Side-chain recognition between a minibinder and the ascorbate-specific PTS EIIA component

The target is the ascorbate-specific EIIA component of the bacterial phosphotransferase system (PTS), a relay that couples phosphoryl transfer to nutrient uptake.

Target sequence: MIDEFKELFTALGGNVGLVDKVKDWTEAVRISGELLLQHGCIEPSYIEKMISTCRELGPYIAISPGVAIPHARPEDGAKKVCLSILVVKEGVNFGSHNDPVYVLIAFSTPDKSSHIKVIQQLAKLMMKKGAEMVDRLKKVESEEDILKVLSDLVSK

Its binding site combines helices, loops and part of a strand, and is occupied here by a helical minibinder of 86 residues.

Starting binder sequence: MTLEEFKEEVAEEIKEYAEGLKDKDPKEAAKELLDFLYSLYVDKLIRGMGIVLNAKGNSEKKFDEFYEAFDEIIDEAEEEIEEEEQ

The predicted pose of the binder on its target:
């Protein structure tokens, strides 16, 4: 069971964050990207590209109720296949029908193939447990609890 | 939008890009097309996931089918480029 998500958890590592609230969606995206930056996953330019693309194209990264997946292209400064998870307890609005967003899963990949298992495993988690994940994560009291909730979700 | 409608939009985007390459050397055109596909790949997979997550029905099976179709397009383009470089 847990081996079905091995690559997802490897890409995530300890890249988690928890905040009570943010000023707007740009602050949420920036914080989620800074988690990737701090762990050597991306260059600073990647964060700026995530924000500018979302500003230009609208809130396409808000992909399901309560969840956004900030991302940019490999050439925009991605160095490794990584995920980060930022929980915003009060939620943040992107201007999407999926608002409010409580969970941002920022994603980076340096090439076309390194991410395949990670994306497949993320999609599987989202399709089977996504609503439960959002409901439980928005209630956590610590970053450590984020990892515990995720581990518990994939164990069942 | 349905996942089938999204797949059709992605296929048309790829076709239009490829048609814009028709006057180039075939080997160079194939490489440019593959670079284009790589630049779109992750974004289209994530957006396809979102469409499936908002849809009713058997979401996992539909996403797997979408992924396999898109991955086959990439594999075929890579094979054609490798054959031309030999």
């Amino acid at each position: 069971m847990i081996d079905e998500f091995k690559e997802l958890f490897t890409a995530l590592g300890g890249n988690v964050g928890l905040v009570d609230k943010v000023k707007d969606w740009t602050e949420a995206v920036r914080i989620s990207g800074e988690l990737l930056l701090q762990h050597g996953c991306i260059e600073p330019s990647y964060i700026e590209k995530m924000i500018s693309t979302c500003r230009e194209l609208g809130p396409y990264i808000a992909i399901s109720p309560g969840v956004a997946i900030p991302h940019a292209r490999p050439e925009d400064g991605a160095k490794k296949v990584c995920l980060s998870i930022l929980v915003v307890k009060e939620g943040v609005n992107f201007g999407s029908h999926n608002d409010p967003v409580y969970v941002l899963i920022a994603f980076s990949t340096p090439d076309k193939s390194s991410h395949i298992k990670v994306i497949q495993q993320l999609a599987k988690l989202m399709m089977k447990k996504g609503a439960e994940m959002v409901d439980r994560l928005k209630k956590v009291e610590s970053e450590e609890d984020i990892l515990k909730v995720l581990s518990d979700l994939v164990s069942k | 939008m349905t996942l089938e409608e999204f797949k059709e939009e992605v296929a048309e985007e790829i076709k239009e890009y490829a048609e814009g390459l028709k006057d180039k050397d075939p080997k160079e055109a194939a490489k440019e097309l593959l670079d284009f596909l790589y630049s779109l790949y992750v974004d289209k997979l994530i957006r396809g996931m979102g469409i499936v997550l908002n849809a009713k029905g058997n979401s996992e099976k539909k996403f797997d089918e979408f992924y396999e179709a898109f991955d086959e397009i990439i594999d075929e383009a890579e094979e054609e480029i490798e054959e031309e470089e030999q």

The site has a nonpolar stretch formed by target Ile63, Ile69, Phe107, Ile116, Ile119, Leu122, Ala123, Met126 and Met127. Its polar and charged residues include His71, Arg73, Glu75, His97, Lys112, His115, Gln120 and Lys124. The starting binder meets this surface with its second and third helices and the loop between them. Each variant is made from, and compared with, the parent sequence, meaning the best design up to that point. All structures and binding outcomes are computed rather than measured.

1. Binding with Leu53→Trp is predicted to worsen. In the parent sequence, Leu53 on the binder's second helix rests against target Ser64, Met126 and Met127. With tryptophan, the binder cannot be placed reliably, so its new contacts are unknown. Leucine suits the flexible, nonpolar methionine side chains, and a broad, rigid indole probably needs more room than they can offer. Leu53 stays.

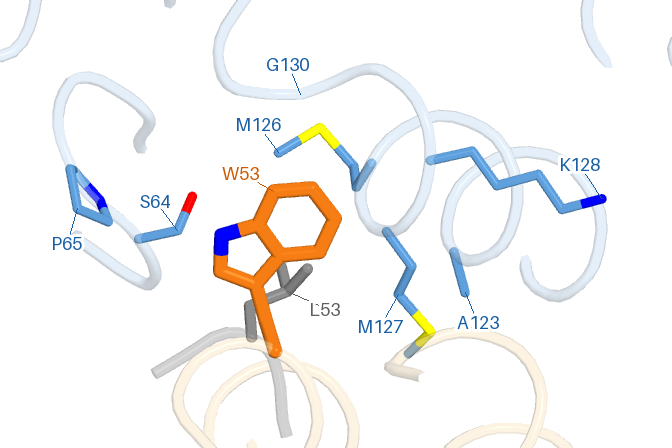
Leu53→Trp is overlaid on the parent's pose near target Ser64, Met126 and Met127, with the old side chain in gray, the new one in orange and target residues in blue. Here and below, any dashes link polar atoms that lie close in one sampled model; some don't hold up in repeat predictions, and the text doesn't count them.

2. For the Met49→Val variant, we would expect binding to be weaker than that of the parent sequence. Binder Met49 lies one helical turn from Leu53 and contacts target Ala123, while the variant yields no dependable model of the complex. Valine is shorter and branches close to the backbone, so it may both fall short of the target surface and sit less comfortably in the helix. Methionine is retained.

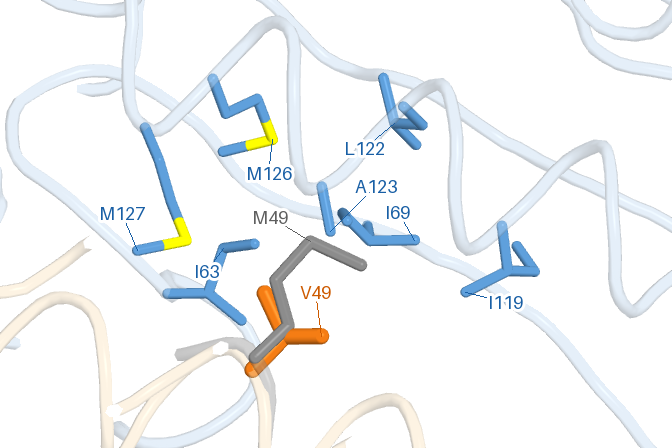
Met49→Val is shown with target Ile69, Ile119, Leu122, Ala123 and Met126.

3. When it comes to Val42→Ala, modelled binding to the target gets better. Val42, on the binder's second helix, touches target Phe107, Thr109 and His115, whereas alanine keeps only the His115 contact. The shorter reach does not itself explain the gain. Alanine favors a helix more than valine does, and its small size may let neighboring side chains settle closer to the target. This variant becomes the parent sequence.

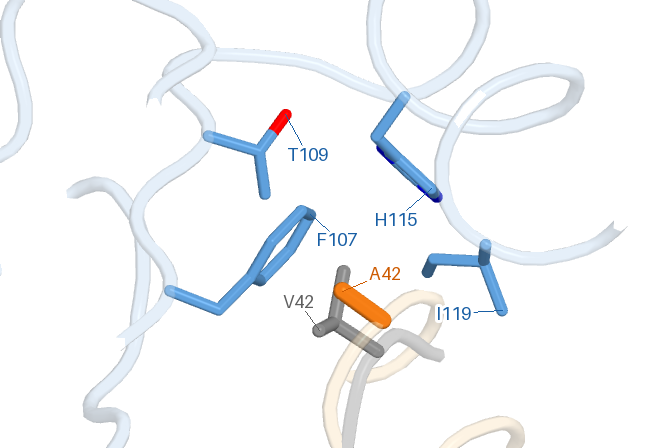
Val42→Ala is shown beside target Phe107, Thr109, His115 and Ile119.

4. In silico, Gly50→Met should lower affinity for the target sharply. Gly50, on the binder's second helix, just grazes target Ile63, and with methionine the bound arrangement becomes uncertain. A glycine facing the target can mark a place where the backbone passes too close to admit a large side chain, which is a plausible reading here. The parent sequence keeps Gly50.

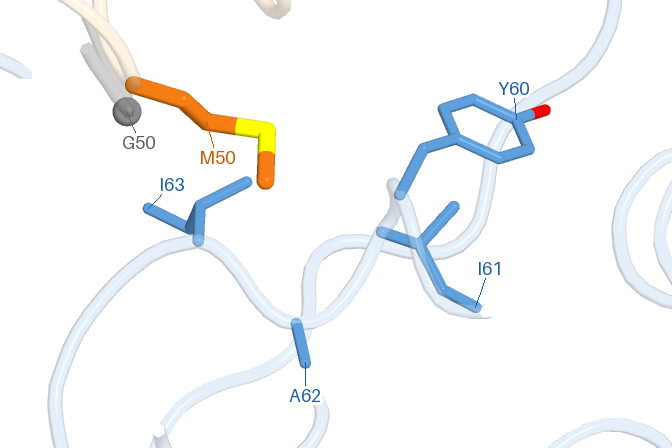
Gly50→Met is superimposed on the parent's pose beside target Tyr60, Ile61, Ala62 and Ile63.

5. Carrying Tyr38→Asp and Phe70→Tyr, the binder is predicted to bind worse than the parent sequence. Binder residue 38, on the second helix, lies against target Lys112 as either tyrosine or aspartate, and the new negative charge forms no salt bridge. Residue 70, on the third helix, makes no lasting target contact in either form. The loss may reflect the removal of a ring from alongside the lysine's hydrocarbon chain, or a disturbance within the binder from the added hydroxyl. Neither mutation is kept.

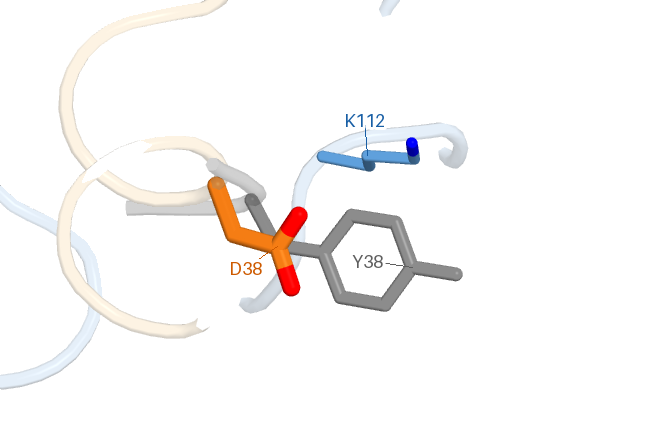
Tyr38→Asp is shown next to target Lys112.

6. Binding with Ser39→Val and Met49→Lys worsens greatly in the prediction. Both positions are on the binder's second helix, where Ser39 skims target Arg73, Pro74 and Glu75, and Met49 now contacts target Leu122 and Ala123. The variant has no trustworthy placement. Valine removes a hydroxyl beside charged residues, while lysine brings a charge to a nonpolar patch. Either mismatch could be responsible, and both mutations are discarded.

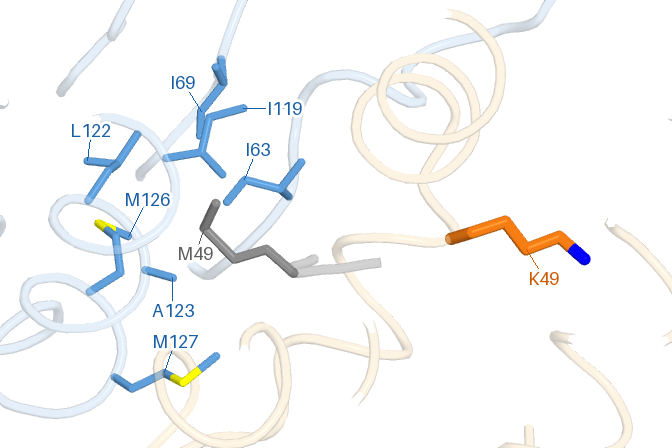
Met49→Lys is laid onto the parent's pose among target Ile69, Ile119, Leu122, Ala123 and Met126.

7. For the Ser59→Met variant, we would expect weaker binding than for the parent sequence. Ser59 sits in the loop between the binder's second and third helices and brushes target Met127. Although two methionines can associate favorably, the new side chain finds no persistent contact with the target. It may remain exposed to water, or the loop may prefer a small polar residue. Serine stays.

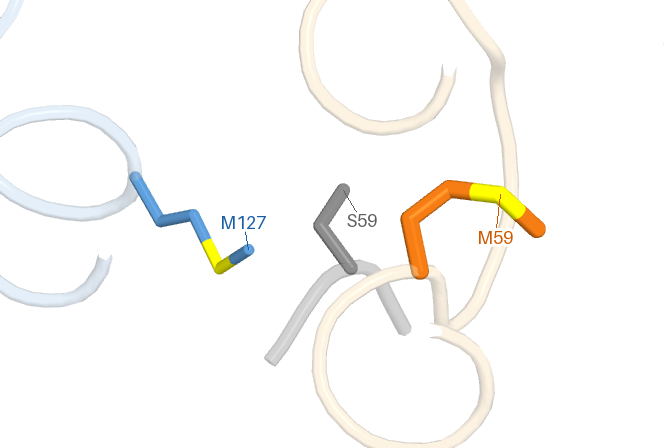
Ser59→Met is shown with target Met127.

8. With Asp43→Glu and Asn54→Ser, computed binding to the target gets worse. On the binder's second helix, Asp43 lies against target His71 and hydrogen-bonds to it, while Asn54 hydrogen-bonds to target His97 and the backbone of target Ile63. The longer glutamate only grazes His71, and the shorter serine has no stable partner. Binder Ile46 also loses touch with target Phe107. These polar interactions appear to depend on side-chain length, although the cost cannot be divided between the mutations. The parent sequence stands.

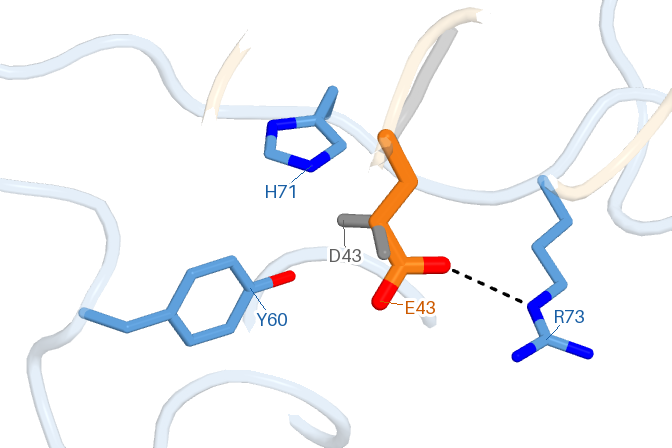
Asp43→Glu is shown with target Tyr60, His71 and Arg73.

9. In silico, Tyr38→Lys together with Asn54→His should lower affinity. Binder Lys38 still touches target Lys112, but now brings like charges together. Binder His54 leans on target Ser64 and lacks the hydrogen bonds that asparagine makes to target His97 and the Ile63 backbone. Charge repulsion and lost polar pairing are both reasonable explanations, and neither mutation is carried forward.

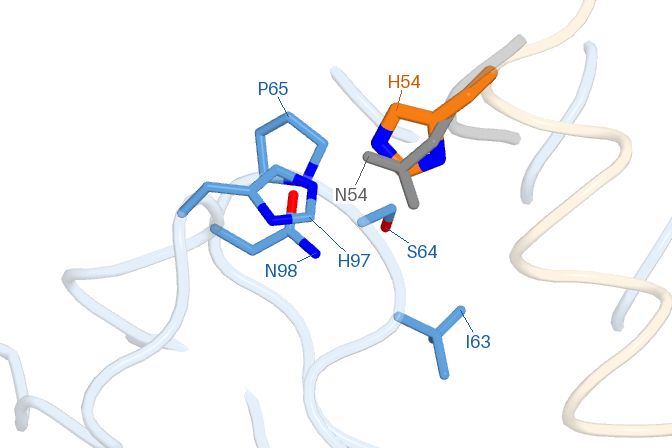
Asn54→His is shown near target Ile63, Ser64, Pro65, His97 and Asn98.

10. Carrying Tyr41→Trp, the binder is expected to bind about as well as the parent sequence. Tyr41, on the binder's second helix, rests on target His115 and Ile116. Tryptophan preserves these contacts and adds a hydrogen bond to His115. There seems to be room for a larger ring, but the new bond brings no clear benefit, perhaps because it only repays the cost of displacing water. Tyr41 remains in the parent sequence.

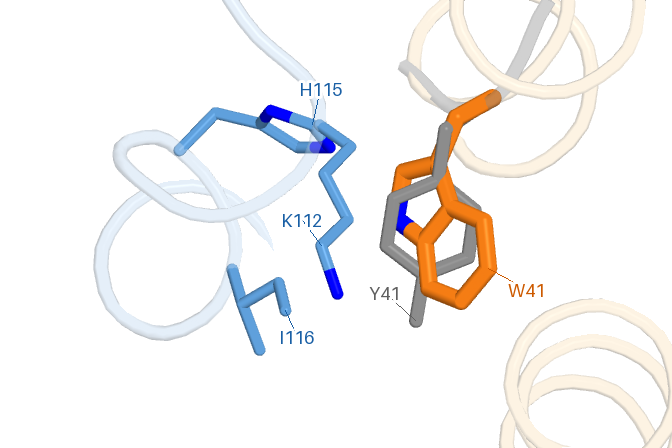
Tyr41→Trp is shown beside target Lys112, His115 and Ile116.

11. Binding with Ile46→Trp and Met49→Phe is predicted to worsen severely. In the parent sequence, Ile46 on the binder's second helix fits among target Ile69, His71, Phe107 and Ile119, and binder Met49 meets target Leu122 and Ala123. No reliable bound structure emerges for the variant. Both replacements are hydrophobic, so the likelier problem is shape, with one or both rings crowding a closely fitted region. The pair is dropped.

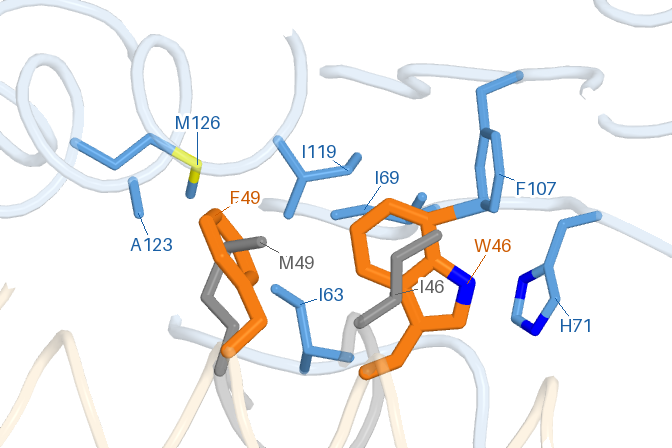
Ile46→Trp and Met49→Phe are shown among target Ile69, His71, Phe107, Ile119, Ala123 and Met126.

12. For the variant with Tyr38→Ser and Tyr41→Phe, we would expect binding to be weaker than that of the parent sequence. Binder Ser38 still touches target Lys112. Binder Phe41 keeps the contacts with target His115 and Ile116 and reaches Lys112 as well. Since no partner is lost, the contacts do not explain the decline, though serine offers the lysine much less surface than tyrosine does. Neither mutation is adopted.

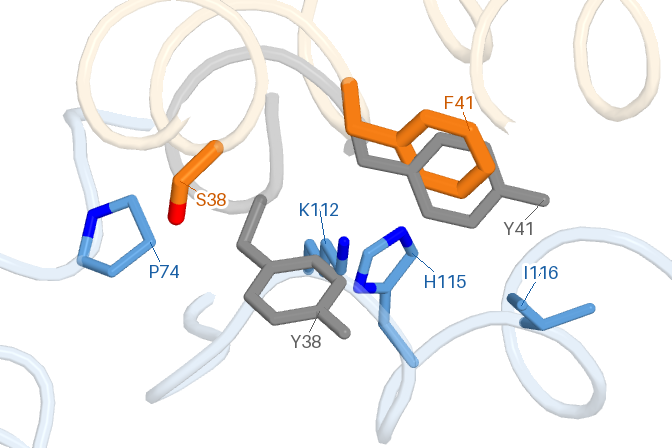
Tyr38→Ser and Tyr41→Phe are shown with target Pro74, Lys112, His115 and Ile116.

13. When it comes to Glu60→Ala and Ile74→Thr, modelled binding gets much worse. Both lie on the binder's third helix, where Glu60 rests against target Met127 and Ile74 has no regular contact with the target. The variant's position on the target is unresolved. Alanine may give up useful packing, while threonine, more polar than isoleucine, could unsettle the binder's own fold. Both original residues stay.

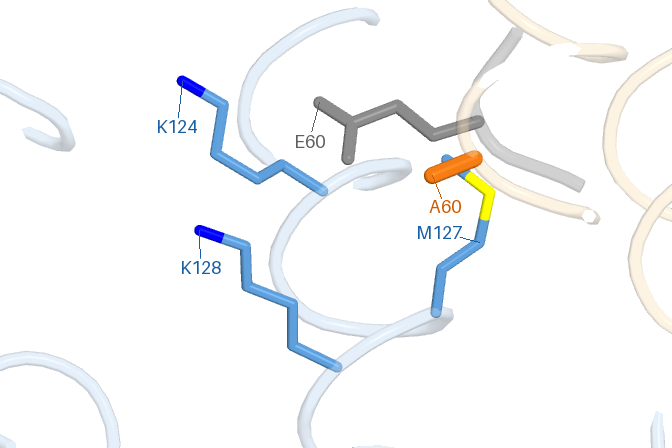
Glu60→Ala is shown near target Lys124, Met127 and Lys128.

14. In silico, Glu13→Lys with Ser39→Ala should lower affinity by a wide margin. Glu13, on the binder's first helix, makes glancing contact with target Arg73, and binder Ser39 lightly touches target Arg73, Pro74 and Glu75. The variant cannot be positioned with confidence. Reversing a charge near the arginine may introduce repulsion, and alanine removes a hydroxyl from a polar neighborhood, but such faint contacts leave the size of the loss unexplained. The parent sequence is unchanged.

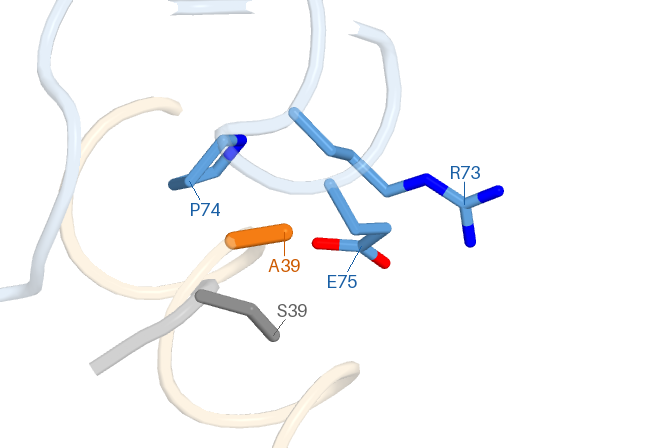
Ser39→Ala is shown with target Arg73, Pro74 and Glu75.

15. Carrying Leu45→Arg, the binder is computed to bind worse than the parent sequence. Leu45, on the binder's second helix, sits against target Ile119. Arginine instead contacts target Ile116 and hydrogen-bonds to target His115 and the Lys112 backbone. Meanwhile, binder Tyr41 loses target His115 and Ile116, and binder Val52 loses target Met127. The new hydrogen bonds apparently fail to compensate for the packing given up across the interface, and leucine is kept.

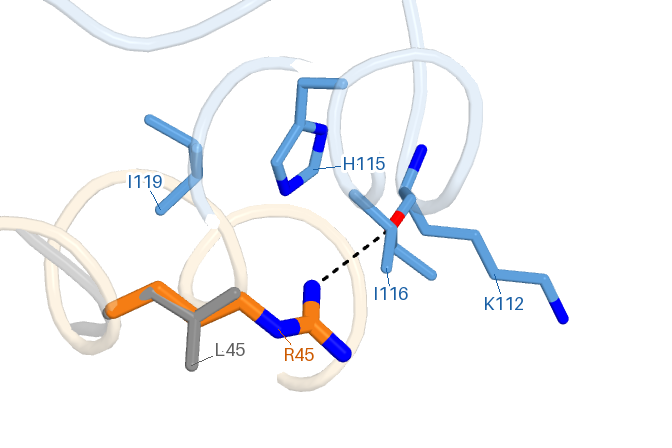
Leu45→Arg is shown beside target Lys112, His115, Ile116 and Ile119.

16. Binding with Leu45→Tyr is expected to worsen. Tyrosine contacts target Ile119 just as leucine does, so the contacts offer no direct explanation. Taken with the arginine variant, the result suggests that this binder position prefers a compact aliphatic side chain to a longer one with a polar tip. Leu45 is again retained.

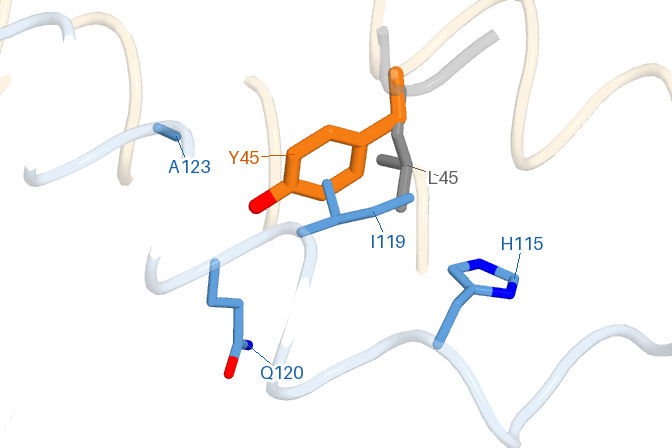
Leu45→Tyr is shown with target His115, Ile119, Gln120 and Ala123.

17. For the variant with Tyr41→Gln and Tyr67→Val, we would expect binding to be far stronger than that of the parent sequence. Binder Gln41 stays against target Ile116 and replaces the ring's contact with target His115 by a hydrogen bond. On the third helix, binder Val67 keeps tyrosine's contact with target Gln120 but no longer reaches Ile116. Elsewhere, binder Ser39 gains hydrogen bonds to target Arg73 and Glu75, and binder Glu60 comes against target Lys124. Removing bulk near Ile116 may let the whole binder seat more favorably. Neither mutation can be credited alone, and the Trp41 variant shows that a hydrogen bond to His115 does not guarantee a gain. Both mutations join Ala42 in the parent sequence.

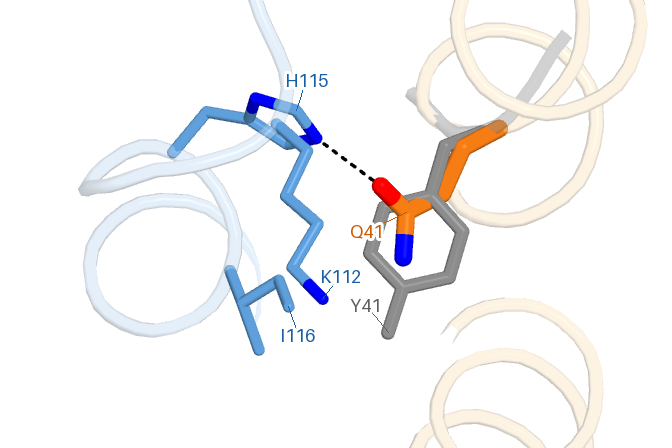
Tyr41→Gln is shown beside target Lys112, His115 and Ile116.

18. With Leu33→Ile and Tyr38→Asp, predicted binding to the target gets much worse. Residue 33, on the binder's second helix, has no sustained target contact before or after, and binder Asp38 touches target Lys112 as tyrosine does, again without a salt bridge. Binder Ser39 and Ala42 gain packing against target Arg73 and His115, respectively. However, hydrogen bonds are lost between binder Ser39 and target Glu75, and between binder Asp64 and target Gln120. The pattern suggests a shift in seating, which either mutation could cause, and neither is kept.

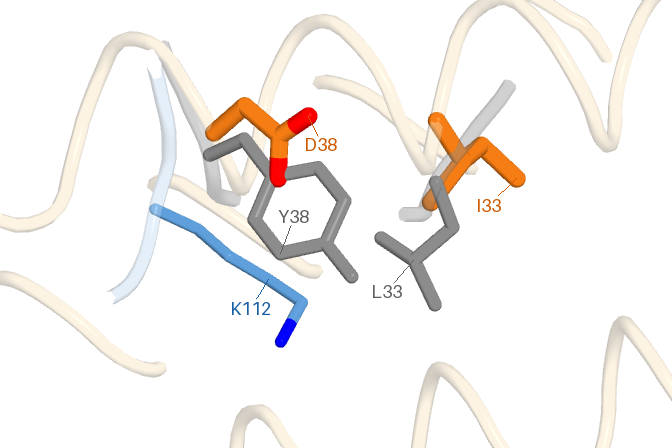
Tyr38→Asp and Leu33→Ile are shown with target Lys112.

The best design overall is variant 17, which carries Tyr41→Gln, Val42→Ala and Tyr67→Val. Its interface is modelled with confidence, and it is predicted to bind far better than the starting binder.

Final binder sequence: MTLEEFKEEVAEEIKEYAEGLKDKDPKEAAKELLDFLYSLQADKLIRGMGIVLNAKGNSEKKFDEFVEAFDEIIDEAEEEIEEEEQ

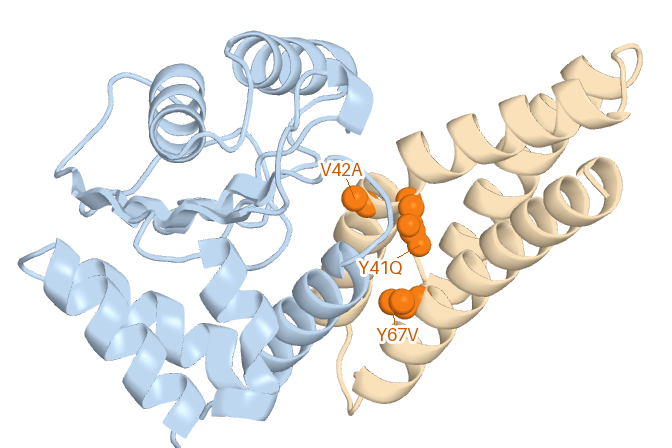
The whole final complex is shown with the target in pale blue, the binder in pale orange and the side chains of binder Gln41, Ala42 and Val67 as orange spheres.

The predictions favor a binder whose second helix lays aliphatic side chains of moderate size along the target's nonpolar stretch. Binder Leu45 meets target Ile119, and Ile46 meets target Ile69, His71 and Phe107. Binder Met49 reaches target Ile69, Leu122 and Ala123, while Leu53 covers target Met126 and Met127. Binder Val52 and Phe63 extend this surface and Arg47 rests on target Tyr60, although no variant tests them. Small residues are preferred alongside this core, with alanine at binder position 42 and glycine at 50.

Around the core, the predictions favor polar side chains of matching reach: binder Ser39 for target Arg73 and Glu75, Asp43 for target His71, and Asn54 for target His97 and the Ile63 backbone. Glutamine at binder position 41 and valine at 67 are favored as a pair over the tyrosines. On the third helix, binder Glu60 and Glu78 form salt bridges with target Lys124 and Lys112, respectively, and binder Asp64 hydrogen-bonds to target Gln120. Binder Tyr38 appears worth keeping against target Lys112, though every replacement comes with a second mutation.

The predictions argue against adding bulk or charge to the nonpolar core, shortening binder Met49, or altering the reach of established hydrogen-bonding residues. An added contact is best judged by what happens to the rest of the interface, since the predicted gains against this target come from variants with smaller side chains.